# Shaping an antibody Fv against PemK

## The starting design and its footprint

The starting design is an antibody Fv that sits mainly on a helical face of the growth inhibitor PemK, from an Actinomycetes bacterium.

Target sequence: MIPRTGEIWWVEYGQPHPQQPALQRPALVISPAEPETWSYENLVTIPFTKRNRNKFSEVQIDPSSDTGLSMTSWAQCELVRSMPSNSFLHRMGYIDSESWHRIRWTVQSFLDFD

Starting Fv: VH: QVQLQESGPGLVAPSQSLSITCTVSGFSLTQYDVNWVRQPPGKGLEWLGMILPNGRAKYNSALKSRLSISKDNSKSQVFLKMNSLHTDDTARYYCARNDYPPLLYWGQGTTLTVSS VL: DIVLTQSPASLSASVGETVTITCRASGNINDELAWYQQKQGKSPQLLVYYASKLADGVPSRFSGSGSGTQYSLKINSLQPEDFGSYYCQHFLNLRLTFGGGTKLEIK

The predicted pose of the binder on its target:
Amino acid sequence: MIPRTGEIWWVEYGQPHPQQPALQRPALVISPAEPETWSYENLVTIPFTKRNRNKFSEVQIDPSSDTGLSMTSWAQCELVRSMPSNSFLHRMGYIDSESWHRIRWTVQSFLDFD
Amino acid sequence: QVQLQESGPGLVAPSQSLSITCTVSGFSLTQYDVNWVRQPPGKGLEWLGMILPNGRAKYNSALKSRLSISKDNSKSQVFLKMNSLHTDDTARYYCARNDYPPLLYWGQGTTLTVSS
Amino acid sequence: DIVLTQSPASLSASVGETVTITCRASGNINDELAWYQQKQGKSPQLLVYYASKLADGVPSRFSGSGSGTQYSLKINSLQPEDFGSYYCQHFLNLRLTFGGGTKLEIK
């Protein structure tokens, strides 16, 4: 199953140091929804954190059955990164439309594309 | 309590430049967008541009060559500058905060008259 | 560059009537649309955002609807305080554009 735009997946982010445990986090897939035009070896993600750091770059997402999030989480828009498709462990759910638009606005504001 | 207040020159001659200041309180300019909107007498609202928390500005494309938006985070001030004024630039100028929902908090606006 | 076309430009209605104001976008704006009320001499006030979500404190007689390129604001059972101008506005792709406005006059 190929992760699609707007899906929330449990993702393996790997070990930051050999003696530290691997980081697994919920993440939002923001890669385009047109699969026939790309290789799906790598997908672009925004990870979630449970820590409220009060940053404009981190968007609050409340728990719901639609998202599969069990507690209030923050989408870390500064940590946009590509992840190999084999890092995607299982689908948790879908982002709601309002949260998607807030994340989109935030990512666009952080990336300098004019 | 969130407040925005505009201050400007009131009357400016054609071909001169406009400088309007939006002074904010109750929030940090490092966390919220501030937008500029104008309204000519008896006419509709026109978005001029905004400044993002990171200092990046976005502009109405029709006016971009004449506009500059900047801010001073430590003074809680946002600045609108517009060059080469015409009589058509006569309007009430508002600043407003966007934090989703979009423009929820507005200033009272300040009137600019462009006349010789 | 998305253009919002708002109609009608003006509208007269009696207290108790139901009115609908429309906003058409020149391209898909993915529900990133807000509605504002402006009373004469006052700053605009947010009514609806994300096409259909009522802002806090807005009476339930106001409702927004639509998707894609076509959106509407409906006011049920008009009250005397609903007199004024109404604007739609998109906030897609770090741009904000207003419709031309609708002036609502109550007889």
């Amino acid at each position: 199953m190929i992760p699609r735009t707007g899906e929330i997946w449990w993702v393996e982010y790997g070990q930051p140091h050999p003696q530290q445990p691997a980081l697994q986090r919920p993440a939002l897939v923001i890669s385009p929804a047109e699969p026939e035009t790309w290789s799906y070896e790598n997908l672009v993600t925004i990870p979630f954190t449970k820590r409220n750091r009060n940053k404009f770059s981190e968007v609050q997402i409340d728990p719901s059955s639609d998202t599969g999030l069990s507690m209030t989480s923050w989408a870390q828009c500064e940590l946009v990164r590509s992840m190999p498709s084999n890092s995607f462990l299982h689908r948790m759910g879908y982002i709601d439309s309002e949260s998607w638009h807030r994340i989109r606005w935030t990512v666009q504001s952080f990336l300098d594309f004019d | 309590q969130v407040q925005l207040q505009e201050s400007g020159p009131g009357l400016v001659a054609p071909s001169q430049s406009l400088s309007i200041t939006c002074t904010v309180s109750g929030f940090s300019l490092t966390q919220y967008d501030v937008n500029w909107v104008r309204q000519p007498p008896g006419k509709g609202l026109e978005w001029l541009g905004m400044i993002l928390p990171n200092g990046r500005a976005k502009y109405n494309s029709a006016l971009k060559s004449r506009l500059s938006i900047s801010k001073d985070n430590s003074k809680s001030q946002v600045f609108l500058k517009m060059n080469s004024l015409h009589t058509d630039d006569t309007a009430r100028y508002y600043c407003a905060r966007n934090d989703y929902p979009p423009l929820l908090y507005w200033g009272q606006g300040t009137t600019l008259t462009v006349s010789s | 560059d998305i253009v919002l076309t708002q109609s009608p430009a003006s509208l007269s209605a009696s207290v108790g009537e139901t009115v609908t104001i429309t906003c058409r976008a020149s391209g898909n704006i993915n529900d990133e649309l807000a509605w504002y009320q402006q009373k004469q001499g006052k700053s605009p006030q947010l009514l609806v955002y994300y096409a259909s979500k009522l802002a806090d404190g807005v009476p339930s007689r106001f409702s927004g609807s639509g998707s894609g390129t076509q959106y509407s604001l409906k006011i049920n059972s008009l009250q005397p305080e609903d007199f004024g101008s109404y604007y739609c506005q998109h906030f897609l792709n770090l741009r904000l554009t207003f419709g031309g406005g609708t002036k609502l006059e109550i007889k």

All structures and binding outcomes here are computed predictions, not measurements. Binder residues carry H: for the heavy chain or L: for the light chain, numbered sequentially along each chain. Target residues have no prefix.

H:D33, H:M50, L:F91 and L:L94 surround the target's W105. The light chain also meets E98, H101 and R104, while heavy-chain CDR2 stretches from F56 to the acidic D112 and D114. Each step changes the template, meaning the best design so far.

## Around W105 and the charged edges

Q: In step 1, H:D33S replaces a hydrogen-bond partner of W105. H:R56Y replaces an arginine that bonds to the L111 backbone and forms a salt bridge with D112. Would you call the result a stronger or weaker binder?

A: Neither; predicted binding is comparable, and the template stays. Neither new residue holds a steady contact, but H:P101 now packs on W105. That may compensate, or the lost polar bonds may be worth little when water can replace them.

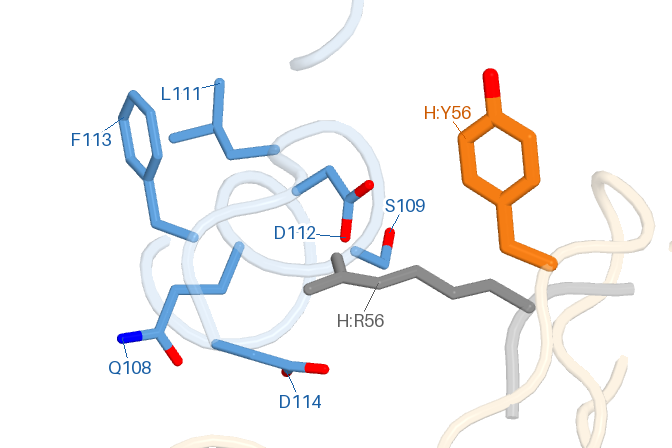
H:R56Y near L111 and D112, with the old side chain gray, the new one orange and target residues blue. The close-ups each come from a single predicted structure, whose polar contacts are dashed; a bond that most other predictions lack is treated as absent in the text.

Q: Step 2 pairs H:D99S, at a position without steady target contact, with L:Y50K, where tyrosine lies against E98 and H101. Does this sacrifice binding strength?

A: No, predicted strength is preserved, and the template stays. H:S99 also makes no lasting contact, and L:K50 only grazes S97 instead of pairing with E98. L:F91 gains packing on H101 while L:E32 loses its salt bridge to R104, so gains and losses may cancel.

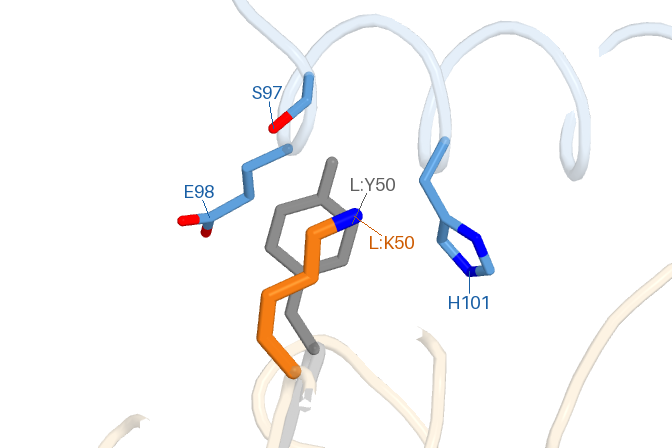
L:Y50K beside S97, E98 and H101.

Q: Step 3 makes H:M50F, where methionine rests on W105, and L:Y49F, where a framework tyrosine brushes E98. Does binding rise?

A: No, it stays flat in the prediction, and neither change is kept. Each phenylalanine reproduces its predecessor's contact, though H:R56 loses its bond to L111. W105 seems to accept either hydrophobic neighbour.

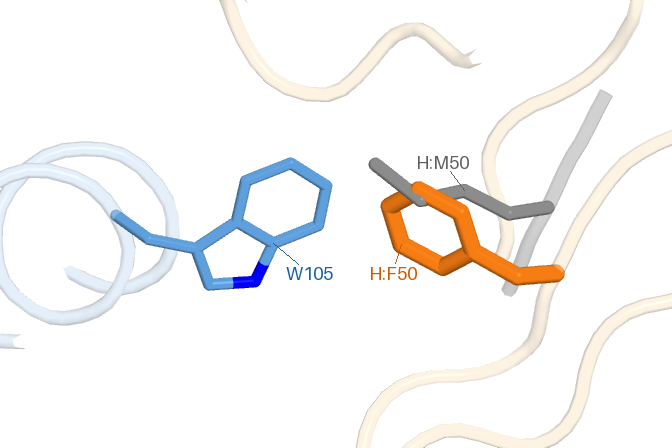
H:M50F beside W105.

## S109, F56 and the light-chain loops

Q: Step 4 combines H:L52N, where leucine packs on S109, with L:L92G, where leucine just reaches R104. Does this hurt binding?

A: No, it is predicted to help, and this design becomes the template. H:N52 hydrogen-bonds to the S109 backbone, and L:G92 lightly touches H101 and W105. L:K53 gains packing on E98, while H:R56 loses its L111 bond. A small amide plausibly suits exposed backbone better than leucine does, but either change could be responsible.

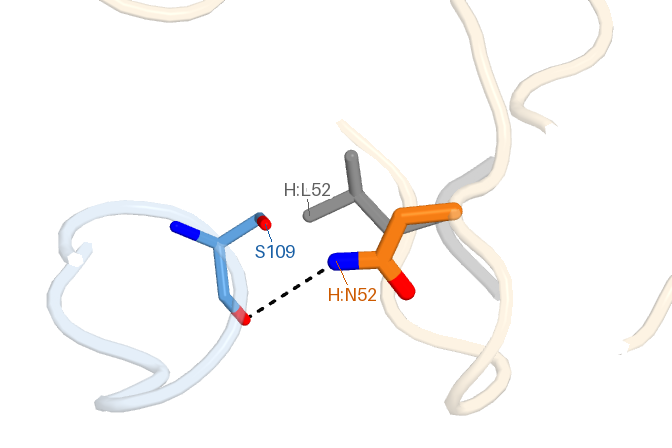
H:L52N beside S109.

Q: Step 5 makes H:P53I, where proline packs on F56, and L:E32D. That glutamate packs against and hydrogen-bonds to H101, and forms a salt bridge with R104. Does this improve binding?

A: No, predicted binding is far worse, and both changes are dropped. The binder has no reliable placement, so new contacts cannot be read. Aspartate may be too short to reach both partners, or the heavy-chain loop may need proline's rigidity.

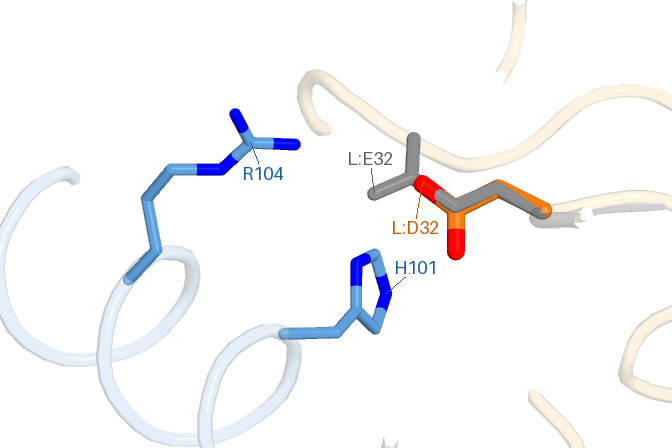
L:E32D overlaid on the template's pose, near H101 and R104.

Q: Step 6 combines H:P53I, at the F56 contact, with L:Y50H, L:F91H and L:N93M. In the template, L:Y50 lies on S97 and E98, L:F91 lies on H101, and L:N93 hydrogen-bonds to Q108. Would you expect a stronger or weaker binder?

A: Much weaker, by prediction, so the template stays. Again the pose is uncertain. Methionine cannot reproduce the amide's hydrogen bonding, but four simultaneous changes prevent assigning blame.

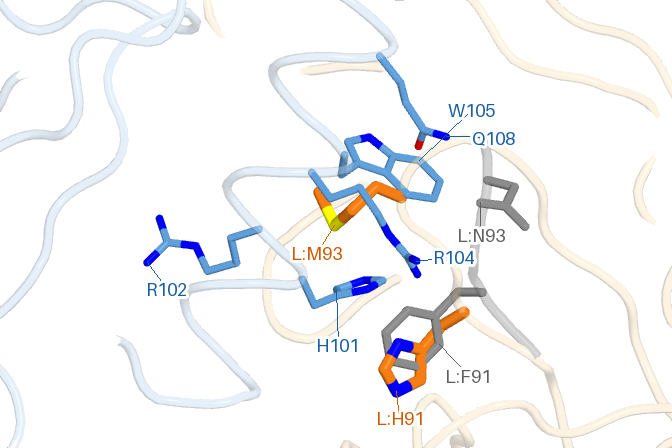
L:N93M and L:F91H overlaid on the template's pose, near H101, R104, W105 and Q108.

Q: Step 7 pairs H:P53I, facing F56, with L:G92Y, where glycine skims H101 and W105. Is binding strength sacrificed?

A: Yes, predicted strength falls sharply, no dependable pose emerges, and the template stays. Tyrosine may crowd the helix, but H:P53I is common to steps 5 through 7 and is the leading suspect. Proline restricts the backbone and may hold this loop in shape, although the change is never tested alone.

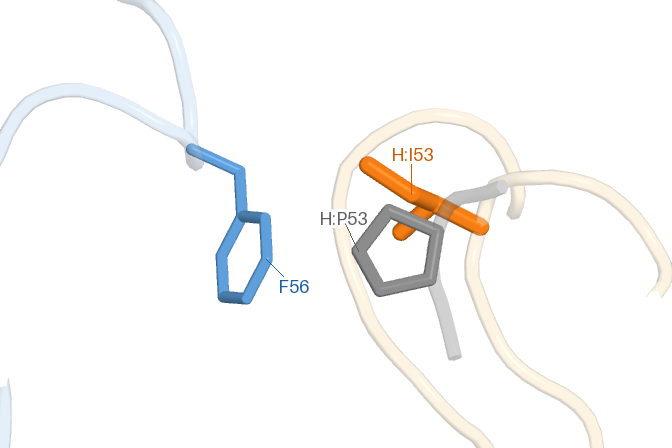
H:P53I beside F56.

Q: Step 8 makes H:Q31L, where glutamine hydrogen-bonds to the backbone of N54 and F56, and L:Y50N, where tyrosine covers S97 and E98. Does binding rise?

A: No, it is predicted to fall, and the template stays. H:L31 packs on N54, but its side chain cannot hydrogen-bond. L:N50 makes only glancing contact with E98 and H101, and L:K53 stops packing on E98. Lost backbone bonds, thinner packing or both could explain the decline.

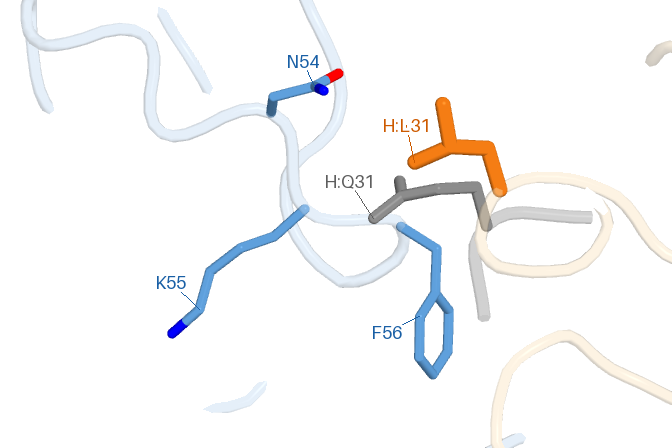
H:Q31L beside N54, K55 and F56.

Q: Step 9 combines H:N52K, at the hydrogen bond to the S109 backbone, with L:G92A, where glycine lightly meets H101 and W105. Does this hurt binding?

A: Yes, it hurts predicted binding, and neither change is kept. H:K52 preserves the backbone bond and adds a salt bridge to D112, while L:A92 has no steady contact. The contacts do not readily explain the loss, and an extra salt bridge does not guarantee a better design.

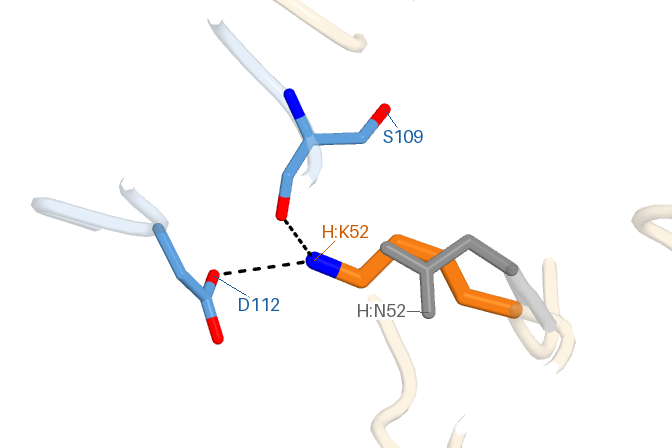
H:N52K beside S109 and D112.

Q: Step 10 makes H:N54L, where asparagine sits against F56, and L:G92L, at the glycine brushing H101 and W105. Does this improve binding?

A: No, the prediction is roughly neutral, and the template stays. H:L54 reaches both F56 and F110, while L:L92 grazes R104. Leucine should suit those aromatic rings, so restoring the side chain at L:92 may offset a benefit, or both changes may matter little.

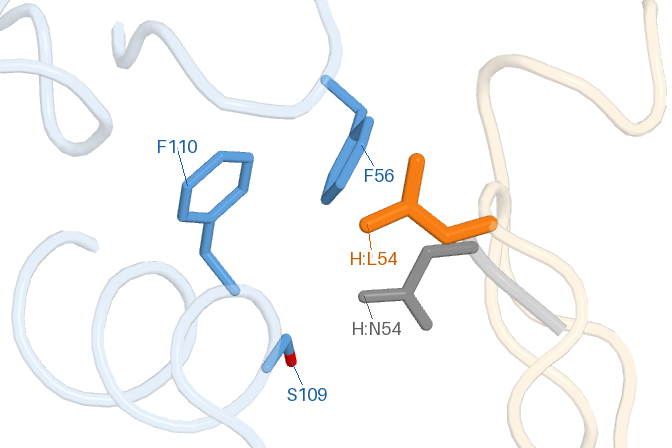
H:N54L near F56, S109 and F110.

## Along the helix from E98 to F110

Q: Step 11 makes L:Y50L alone, replacing the tyrosine on S97 and E98. Would you call the result stronger or weaker?

A: Stronger, as modelled, and it becomes the template. L:L50 packs on E98 and H101, and neighbouring L:Y49 now packs on E98 too. This gain belongs to a single change. A compact hydrophobic side chain seems to fit here better than tyrosine, and it provides packing that lysine and asparagine do not.

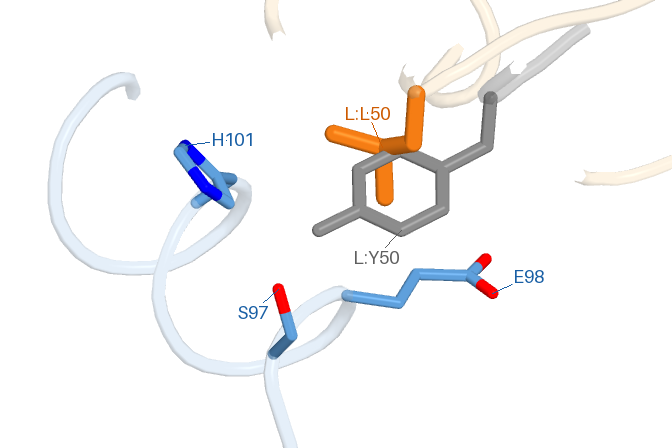
L:Y50L beside S97, E98 and H101.

Q: Step 12 combines H:N54L, at the F56 contact, with H:P101F, H:P102I and L:F91H. Neither proline contacts the target steadily, and L:F91 only brushes W105. Does this sacrifice binding strength?

A: No, predicted strength improves, and all four changes enter the template. H:F101 packs against H101, R102 and W105, and H:L54 spans F56 and F110. H:I102 has no steady contact, and L:H91 just touches W105.

Nearby, H:Y100 exchanges its packing on H101 for V59 and W105. The L:G92 backbone bonds to R104, while L:N93 loses its bond to Q108. Fuller aromatic cover over the helix is a plausible reason for the gain, but no single change can claim it.

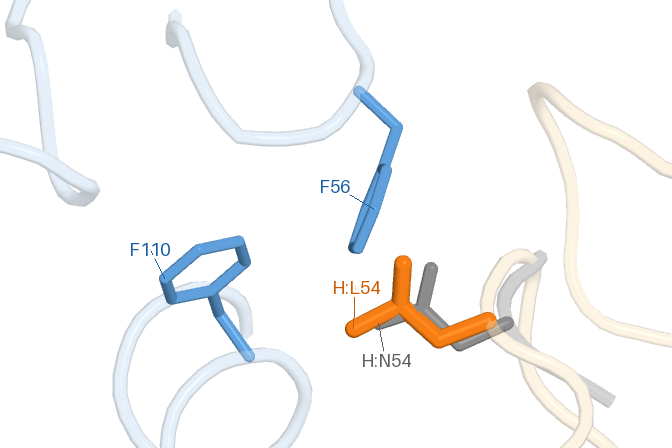
H:N54L beside F56 and F110.

Q: Step 13 makes H:N52S, L:Y49R, L:K53H and L:L96E. In the template, H:N52 hydrogen-bonds to both the backbone and side chain of S109. L:Y49 bonds to and packs on E98, L:K53 grazes E98, and L:L96 rests on W105. Does binding rise?

A: No, predicted binding falls steeply, and the template stays. H:S52 and L:H53 have no steady contacts, L:E96 hardly reaches W105, and L:G92 loses its R104 bond. L:R49 packs on E98 and forms a salt bridge with it, but also approaches the positive R102. Repulsion, lost hydrogen bonds and a charge in place of hydrophobic packing may all contribute.

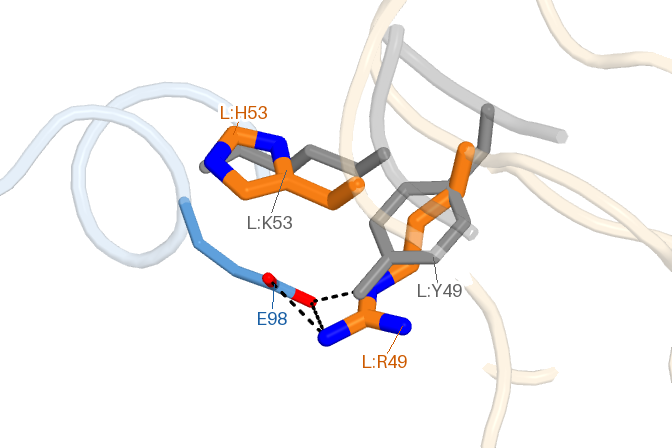
L:Y49R and L:K53H beside E98.

Q: Step 14 pairs H:D33Q, at a hydrogen bond to W105, with H:Y100M. That tyrosine packs on V59, R102 and W105, and its backbone bonds to W105. Does this hurt binding?

A: Yes, predicted binding suffers, and both changes are dropped. H:M100 keeps the packing partners and H:Q33 packs on W105, but both hydrogen bonds disappear. L:L94 and L:L96 also lose their W105 packing, and H:N52 loses its bond to the S109 side chain, though L:K53 gains packing on E98. Since step 1 tolerates losing H:D33, the tyrosine or the wider loosening may matter more.

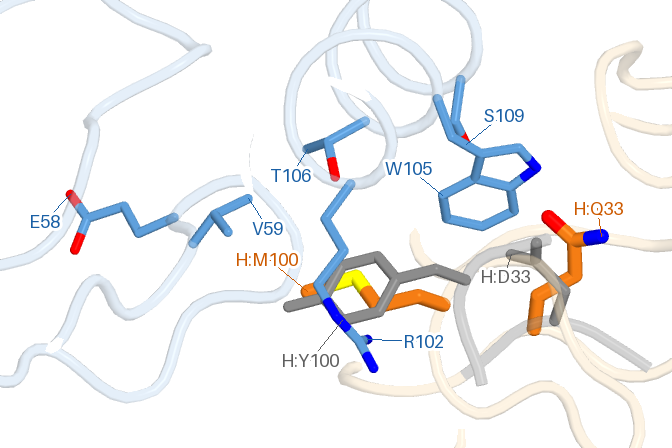
H:Y100M and H:D33Q near V59, R102 and W105.

Q: Step 15 makes H:L54F alone, where leucine packs on F56 and F110. Does this improve binding?

A: No, it makes predicted binding worse, and leucine stays. H:F54 touches the same rings, and H:Q31 gains a bond to the F56 backbone. However, H:N52 loses its bond to the S109 side chain and L:L94 loses packing on D114. The larger ring probably nudges the binder out of its fit.

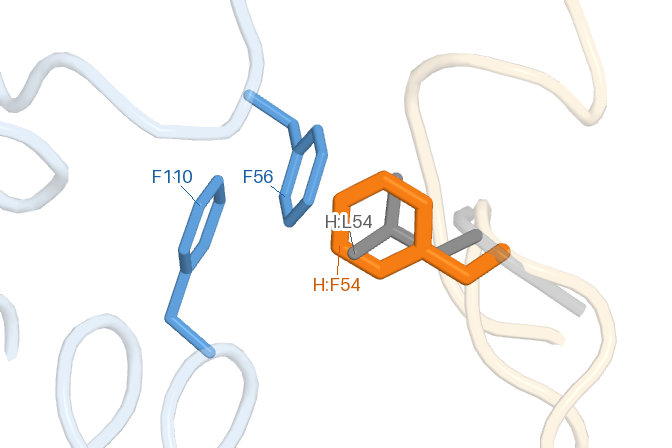
H:L54F beside F56 and F110.

## What PemK wants from a binder

The overall best design comes from step 12. It carries H:L52N, H:N54L, H:P101F, H:P102I, L:Y50L, L:F91H and L:L92G. Its predicted binding is far better than the starting design's, and its modelled interface is confident.

Final Fv: VH: QVQLQESGPGLVAPSQSLSITCTVSGFSLTQYDVNWVRQPPGKGLEWLGMINPLGRAKYNSALKSRLSISKDNSKSQVFLKMNSLHTDDTARYYCARNDYFILLYWGQGTTLTVSS VL: DIVLTQSPASLSASVGETVTITCRASGNINDELAWYQQKQGKSPQLLVYLASKLADGVPSRFSGSGSGTQYSLKINSLQPEDFGSYYCQHHGNLRLTFGGGTKLEIK

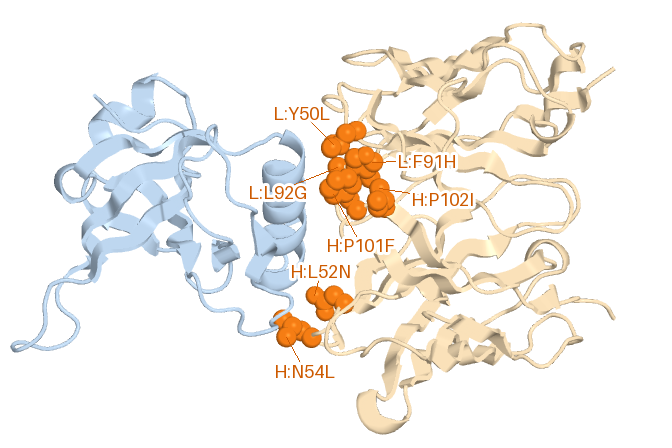
The final complex, with the target pale blue, the binder pale orange and side chains that differ from the start as orange spheres.

The predictions favor enclosing W105 with aromatic H:Y100 and H:F101, supported by hydrophobic H:M50, L:L94 and L:L96. They favor leucine at L:50, against E98 and H101, and leucine over phenylalanine at H:54, against F56 and F110. Those two preferences rest on single changes, while the others are inferred from combinations.

Around this core, the favored design places hydrogen-bonding side chains within reach of their partners: H:Q31 at the N54 backbone, H:N52 at S109, L:Y49 at E98, and L:E32 at H101 and R104. It keeps glycine at L:92, and positive H:K58 and L:R95 face the acidic tail.

The predictions argue against replacing H:P53 with isoleucine, putting a charge in place of the packing on W105, or bringing a positive side chain close to R102. They also give little reason to chase salt bridges, since the variants that add one at H:52 or L:49 both fare worse.